Target, a bacterial HTH luxR-type domain-containing protein: MKRKRSKRKVVREDRPKLLSRRESQVVELMGKGLSRAEISDRLGVSRKCVSVFIERARAKFHLKTALQLRHLAFRLEENRKMFLQ

Starting binder, an antibody Fv: VH: DVQLQESGPSLVKPSQTLSLTCSVTGDSITSDYWSWIRKFPGNRLEYMGYVDTSGGTYYNPSLKSRISITRDTSKNQYYLDLNSVTTEDTATYYCANIQGEYWGQGTLVTVSA VL: DIVLTQSPATLSVTPGNSVSLSCRASQSVAFAVHWYQQKSHESPRLLIKYAFLRDSGIPSRFRGRGRGTRFRLSINSVETEDFGMYFCQQVYDKPYTFGGGTKLEIK

The predicted pose of the binder on its target:
Amino acid sequence: MKRKRSKRKVVREDRPKLLSRRESQVVELMGKGLSRAEISDRLGVSRKCVSVFIERARAKFHLKTALQLRHLAFRLEENRKMFLQ
Amino acid sequence: DVQLQESGPSLVKPSQTLSLTCSVTGDSITSDYWSWIRKFPGNRLEYMGYVDTSGGTYYNPSLKSRISITRDTSKNQYYLDLNSVTTEDTATYYCANIQGEYWGQGTLVTVSA
Amino acid sequence: DIVLTQSPATLSVTPGNSVSLSCRASQSVAFAVHWYQQKSHESPRLLIKYAFLRDSGIPSRFRGRGRGTRFRLSINSVETEDFGMYFCQQVYDKPYTFGGGTKLEIK
Repeated sequence: MKRKRSKRKVVREDRPKLLSRRESQVVELMGKGLSRAEISDRLGVSRKCVSVFIERARAKFHLKTALQLRHLAFRLEENRKMFLQ
Repeated sequence: DVQLQESGPSLVKPSQTLSLTCSVTGDSITSDYWSWIRKFPGNRLEYMGYVDTSGGTYYNPSLKSRISITRDTSKNQYYLDLNSVTTEDTATYYCANIQGEYWGQGTLVTVSA
Repeated sequence: DIVLTQSPATLSVTPGNSVSLSCRASQSVAFAVHWYQQKSHESPRLLIKYAFLRDSGIPSRFRGRGRGTRFRLSINSVETEDFGMYFCQQVYDKPYTFGGGTKLEIK
């Protein structure tokens, strides 16, 4: 039986998509030093949802680890502090 | 590499449908989200909507009953239809990817009797 | 809709001087602001993503700052090629609205 072959899509691995509203909120709270549990409580979503948002944000910034995302989040918080003079 | 170009009529009569094409080269339209944005006289920009990687759409609620965004993946094109236009729809129309990294040159569409 | 208010509407500057352009959001948009330049007869050009991340090929004299409701774009030592319109866009919540623009013109 002949199967229809799917053509491989060309995916541009290094082009970030926009963060969702929830992903932006999660990254902001990560930069303020909140744990996943604290983010879960603050946003009123499960810890599993928080982990999904973190993974999506990490991928959209083309980062290899959640730790790298937390470092980026700290940089974003430091940018805010420099602005508040 | 990625290039976008708008095409379509430059003059549309009131009550008609404004229809534009965005031709994308250098990338597959299934690899990104693709937007329509317009600039009115006086430099006001309005975000109109997008088509996502699966063909799903988002429309600005201010346009929801009048706007349709579609695509043809075999032609690597996506489209804007804006129904029931008035002179207030006169603007330069741009196609762009959702991050705003790539924009077409823009096409002025004038709505006039 | 989230409203972005840009100020000043027009900024006149002598090349070589530095300027700061303001964008204020009607509610918090976290860090989700993009900045664009648009010269006469050209398409918008992305300068800054997510408040401070320069897009590829953007000169280091362009710097973004801010979070929440207040954002600024700084241009150190303005060059003649920098004159034109500047727009902010929030990308936090749909629709992804734009500011009204700041015109940077030669003094």

The site combines a loop, R12 to S20, with a helical face that includes hydrophobic V27, F61, L72, L76 and F83 alongside charged R21, E28 and E77. Target residues carry no prefix, while H: and L: mark the binder's heavy and light chains, each numbered sequentially. Every structure and outcome here is computed, and nothing has been measured.

Each round edits the incumbent, the best design so far, and is compared with it.

## Round 1: H:D52 and L:A51

Carrying H:D52→S + L:A51→V, the binder is predicted to attach much more firmly. In CDR-H2, the aspartate had no steady contact, whereas serine hydrogen-bonds to D14, plausibly because a neutral hydroxyl can approach an acid that repels another acid. L:V51 only grazes N79. Although L:Y92 lets go of Q25 and L:R67 of E77, this becomes the incumbent.

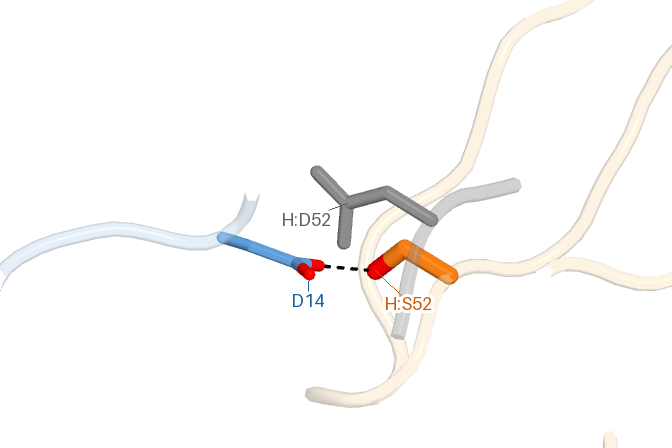
H:D52→S beside D14, with the old side chain gray, the new one orange and the target blue. These views use one predicted model apiece and draw its polar contacts as dashes; some don't hold up in repeat predictions, and the text doesn't count them.

## Round 2: H:S52 and L:D93

Under H:S52→D + L:D93→E, the modelled interface becomes weaker. The longer L:E93 forms a salt bridge with R21, but restoring H:D52 removes the hydrogen bond to D14, and H:F33's forerunner in CDR-H1, H:Y33, slips off P16. The new bridge apparently cannot cover those losses, so the incumbent stays.

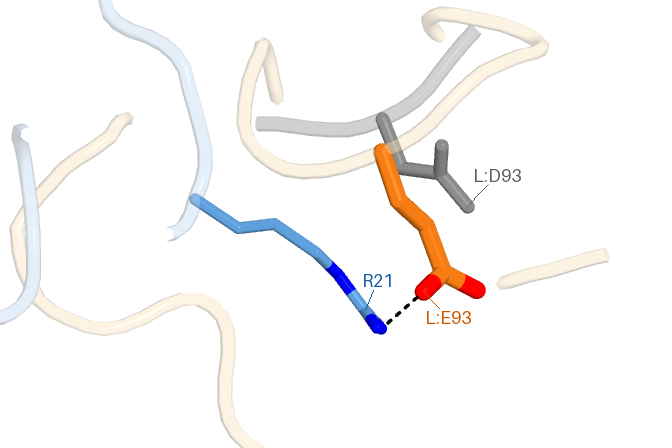
L:D93→E beside R21.

## Round 3: H:Y33 and H:I98

Introduced into the binder, H:Y33→Q + H:I98→Y severely compromises predicted affinity. H:Y33 lay against D14, R15 and P16 and hydrogen-bonded to the loop's backbone, while H:I98 in CDR-H3 rested on K17 and L18. Losing a ring or crowding the loop could each be responsible, but the variant has no reliable pose to inspect. Both edits are dropped.

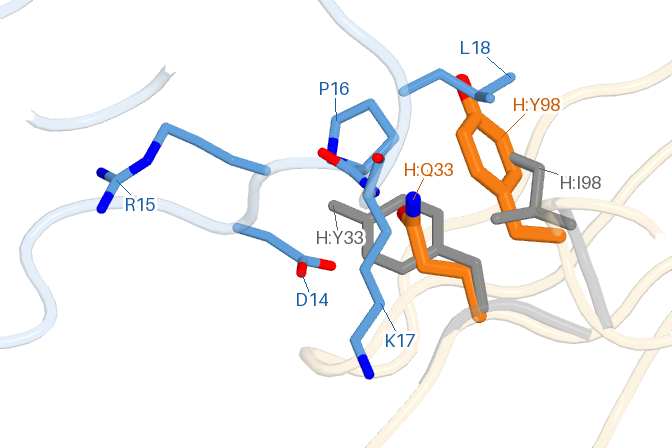
H:Y33→Q + H:I98→Y, laid onto the earlier pose beside D14 through L18.

## Round 4: H:I98 and L:Y96

With H:I98→P + L:Y96→G, the binder is expected to hold far less firmly. Both original side chains touched L18. Proline constrains the backbone and glycine has no side chain, so the pair probably dismantles that leucine's hydrophobic seat. No dependable pose emerges, and the incumbent stands.

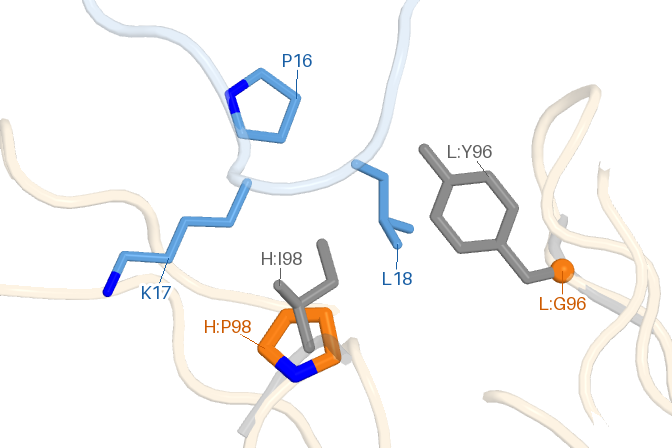
H:I98→P + L:Y96→G, laid onto the earlier pose near P16, K17 and L18.

## Round 5: H:T53 and L:Y92

Under H:T53→N + L:Y92→E, the predicted interface is much weaker. The binder adopts a different pose: L:Y92 in CDR-L3 lay against R21, but the glutamate meets P16 and K17, hydrogen-bonding to the latter's backbone. Neither residue at H:53 makes steady contact. Losing the ring may have loosened the original arrangement, and the pair is discarded.

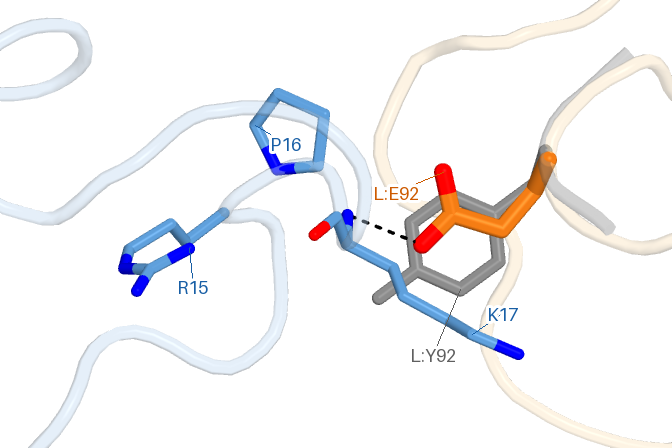
L:Y92→E near R15, P16 and K17, with the old binder laid onto the new pose.

## Round 6: L:F31 and L:V51

The pair L:F31→Y + L:V51→S lowers computed affinity. L:F31 in CDR-L1 nestled among L19, S24, V27, E28 and L76. Tyrosine gains a hydrogen bond to E77 but leaves L19 and S24, suggesting that its hydroxyl draws the ring out of place. L:S51 no longer reaches N79, and framework contacts with N79 and F83 also go. Neither edit is kept.

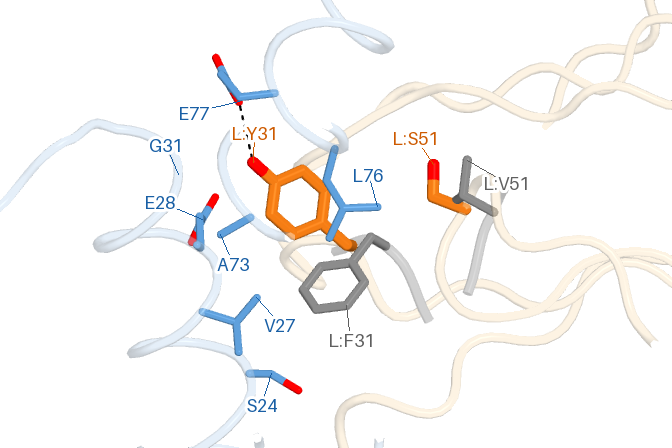
L:F31→Y + L:V51→S, with target residues including S24, V27, E28, L76 and E77.

## Round 7: H:D32 and L:F52

Carrying H:D32→R + L:F52→H, the binder is predicted to attach far less firmly. H:D32 lay against K17, while arginine makes no steady contact, perhaps repelled by the lysine. In CDR-L2, L:F52 covered L72, R75 and L76, but the smaller, more polar histidine only skims that helix. H:Q99 also loses its bond to the K17 backbone. The incumbent remains.

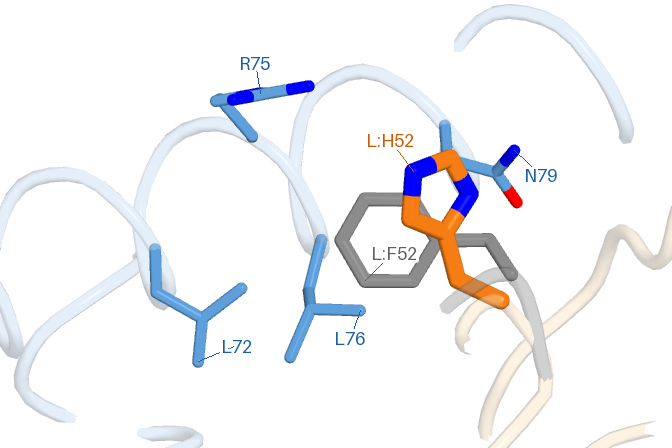
L:F52→H beside L72, R75, L76 and N79.

## Round 8: H:S54 and L:A30

Under H:S54→L + L:A30→S, the modelled interface becomes stronger. Leucine gives up the serine's hydrogen bond to D14 and leans against that residue instead, while neighboring H:T53 gains a backbone bond to it. L:S30 hydrogen-bonds to E28, which alanine merely brushed, and L:R67 regains its salt bridge with E77. Either edit could be driving the gain, and both enter the incumbent.

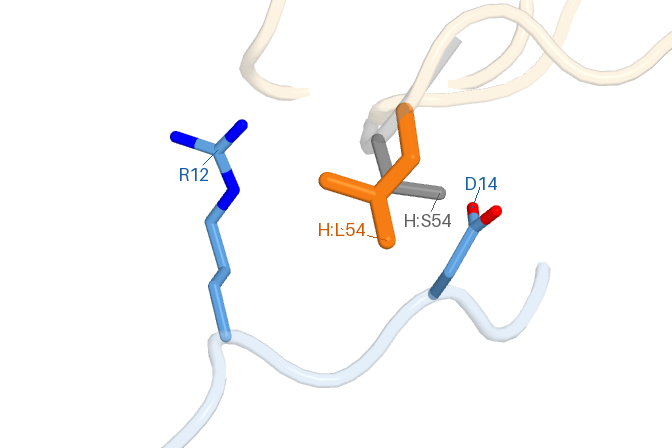
H:S54→L near R12 and D14.

## Round 9: H:T53 and L:F52

Once introduced, H:T53→D + L:F52→Y sharply reduces predicted affinity. H:T53 hydrogen-bonded to D14 through both backbone and side chain, and aspartate does neither. L:Y52 still covers R75 and L76 and adds L72, so suspicion falls on placing another acid near D14. Contacts from H:D32 to K17 and L:R67 to E28 also disappear, and the pair is set aside.

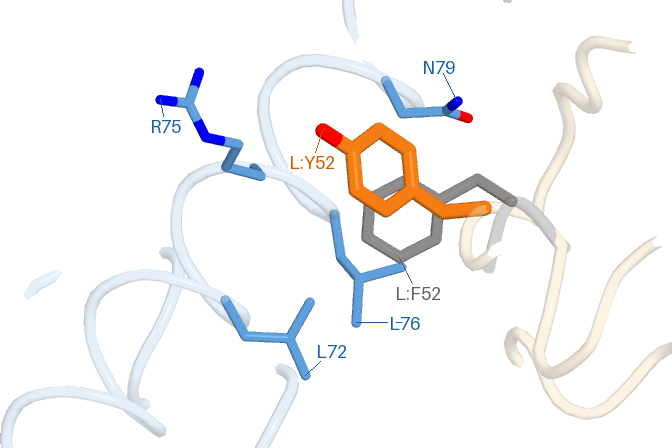
L:F52→Y beside L72, R75, L76 and N79.

## Round 10: H:Q99 and L:S30

With H:Q99→G + L:S30→I, the binder is expected to grip much less firmly. H:Q99 rested on K17 and hydrogen-bonded to its backbone, whereas glycine only grazes L18. L:I30 touches S24, Q25 and E28 but cannot make the serine's hydrogen bond. Added bulk on this polar patch seems a poor exchange for the lost bonds, and the incumbent holds.

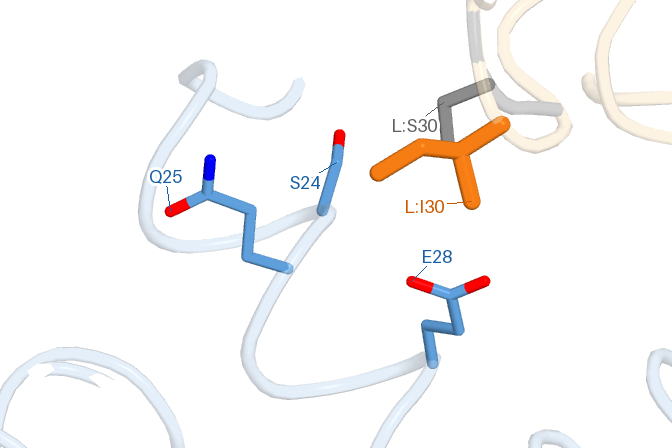
L:S30→I beside S24, Q25 and E28.

## Round 11: H:Y33 and L:A32

Under H:Y33→F + L:A32→H, the computed interface grows stronger. Phenylalanine gives up the tyrosine's hydrogen bonds but stays against D14, R15 and P16, suggesting that the ring matters more than the hydroxyl. Where L:A32 had no steady contact, histidine reaches L19 and hydrogen-bonds to S24. H:L54 adds a backbone bond to D14, while L:R67 releases E77. Both edits are carried forward.

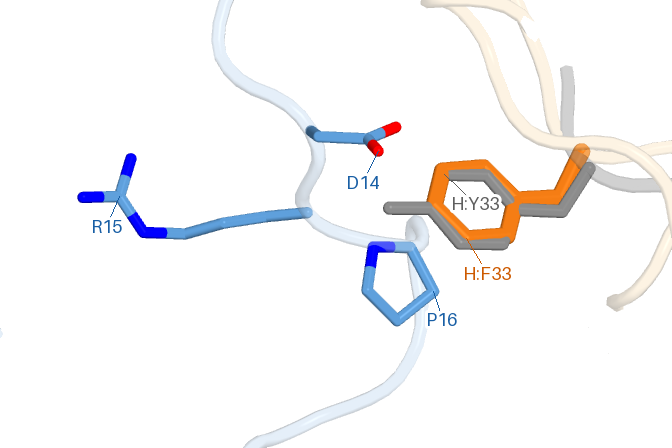
H:Y33→F against D14, R15 and P16.

## Round 12: H:G26 and H:T30

Introduced together, H:G26→R + H:T30→S leaves predicted affinity about the same. Neither residue at H:26 engages the target. H:S30 loses the threonine's hydrogen bonds to R12, which hints that this edge of the site contributes little. The incumbent is retained.

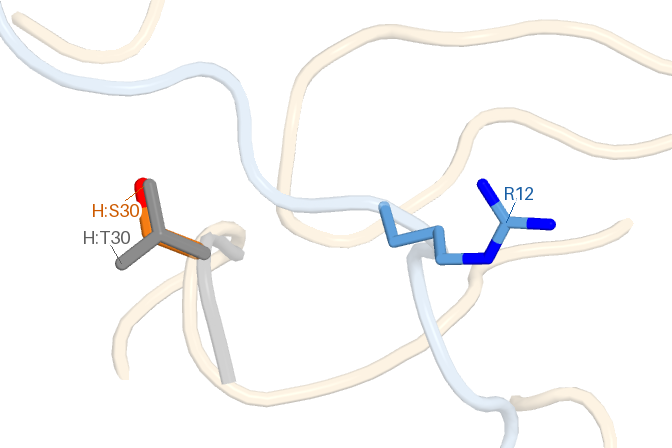
H:T30→S near R12.

## Round 13: L:F31 and L:Y96

Carrying L:F31→N + L:Y96→K, the binder is predicted to attach far more loosely. L:F31 spanned L19, V27 and L76, and L:Y96 lay against L18. A small amide and a charged amine are probably poor partners for these hydrophobic residues, though the pose is too uncertain to say more. The edits are dropped.

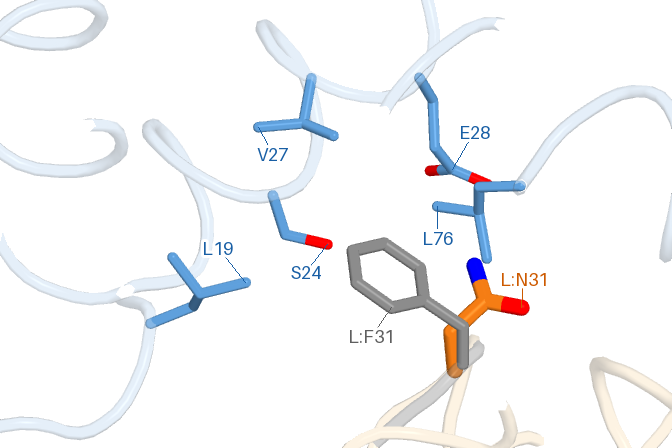
L:F31→N, laid onto the earlier pose among L19, S24, V27, E28 and L76.

## Round 14: L:Y50 and L:Y92

Under L:Y50→G + L:Y92→F, the expected interface is much weaker, with no trustworthy pose. L:Y50 touched L19 and F61 and hydrogen-bonded to the L19 backbone, all beyond glycine's reach. L:F92 keeps a ring but lacks the hydroxyl available for bonding to R21. The glycine looks the likelier cause, though it is not tested alone. The incumbent stays.

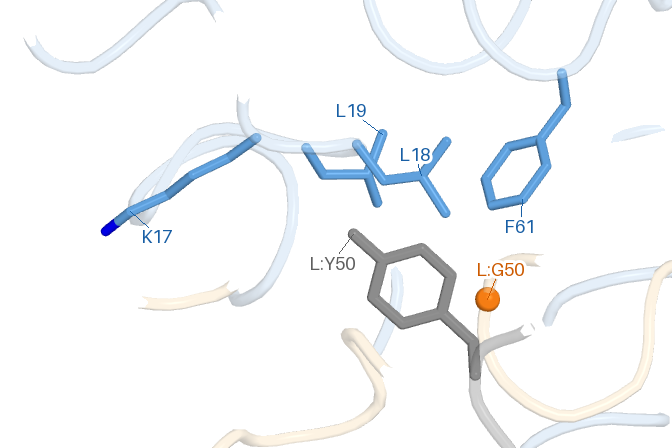
L:Y50→G near K17, L18, L19 and F61.

## Round 15: L:L53 and L:Y96

The pair L:L53→F + L:Y96→R greatly compromises modelled affinity. L:F53 meets F61 and L72 as leucine did, although neighboring L:F52 loses L76. L:R96 scarcely reaches L18, where tyrosine sat snugly. Every variant that removes this tyrosine fares badly, which suggests L18 needs the ring, but each also carries another edit. This pair is discarded too.

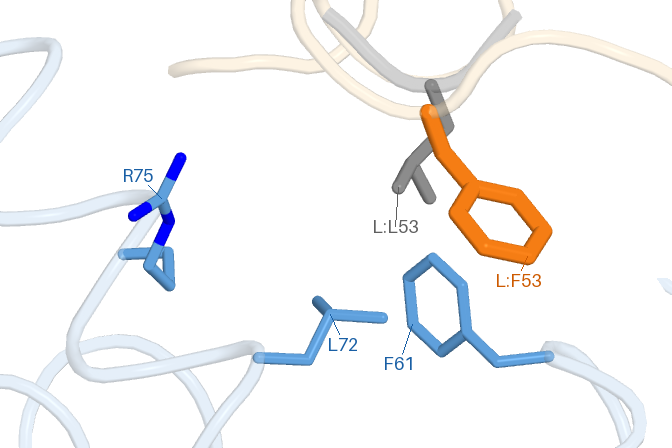
L:L53→F beside F61, L72 and R75.

## What the predictions favor

The best design is the incumbent from round 11, with H:Y33→F + H:D52→S + H:S54→L + L:A30→S + L:A32→H + L:A51→V. It has a confident pose and is predicted to bind far better than the start.

Final sequence: VH: DVQLQESGPSLVKPSQTLSLTCSVTGDSITSDFWSWIRKFPGNRLEYMGYVSTLGGTYYNPSLKSRISITRDTSKNQYYLDLNSVTTEDTATYYCANIQGEYWGQGTLVTVSA VL: DIVLTQSPATLSVTPGNSVSLSCRASQSVSFHVHWYQQKSHESPRLLIKYVFLRDSGIPSRFRGRGRGTRFRLSINSVETEDFGMYFCQQVYDKPYTFGGGTKLEIK

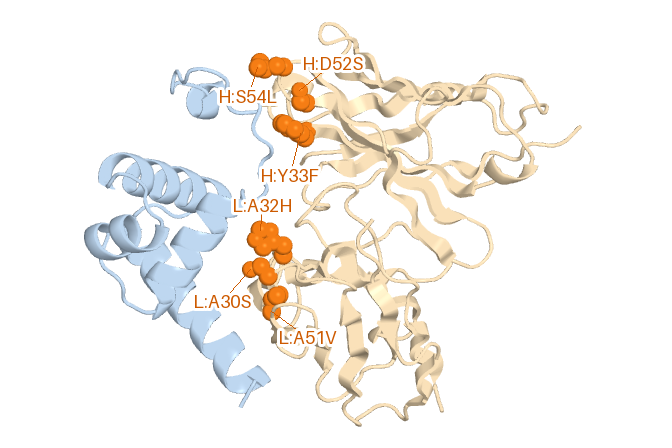
The whole final complex, with the target pale blue, the binder pale orange and side chains that differ from the start as orange spheres.

Because edits came in pairs, single-position preferences are inferences. Along the target's loop, the predictions favor neutral hydrogen-bond donors for D14 at H:52 and H:53, with leucine accepted at H:54 and an aromatic ring at H:33. K17 is served by H:D32 and H:Q99, and L18 by hydrophobic H:I98 and L:Y96.

Toward the helices, they favor phenylalanines at L:31 and L:52, L:Y50 across L19 and F61, and L:Y92 against R21. Polar side chains appear to suit the nearby polar patch, with L:H32 at S24 and a small serine at L:30, although its bond to E28 is not evident in the final model. The light-chain framework, L:G64 through L:R70, extends the interface to N79 and F83.

The changes to avoid are acids near D14, a positive charge facing K17, charged residues against L18, and shrinking the rings that cover hydrophobic patches. In these models, a new salt bridge or hydrogen bond is no guarantee of improvement when established packing is lost with it.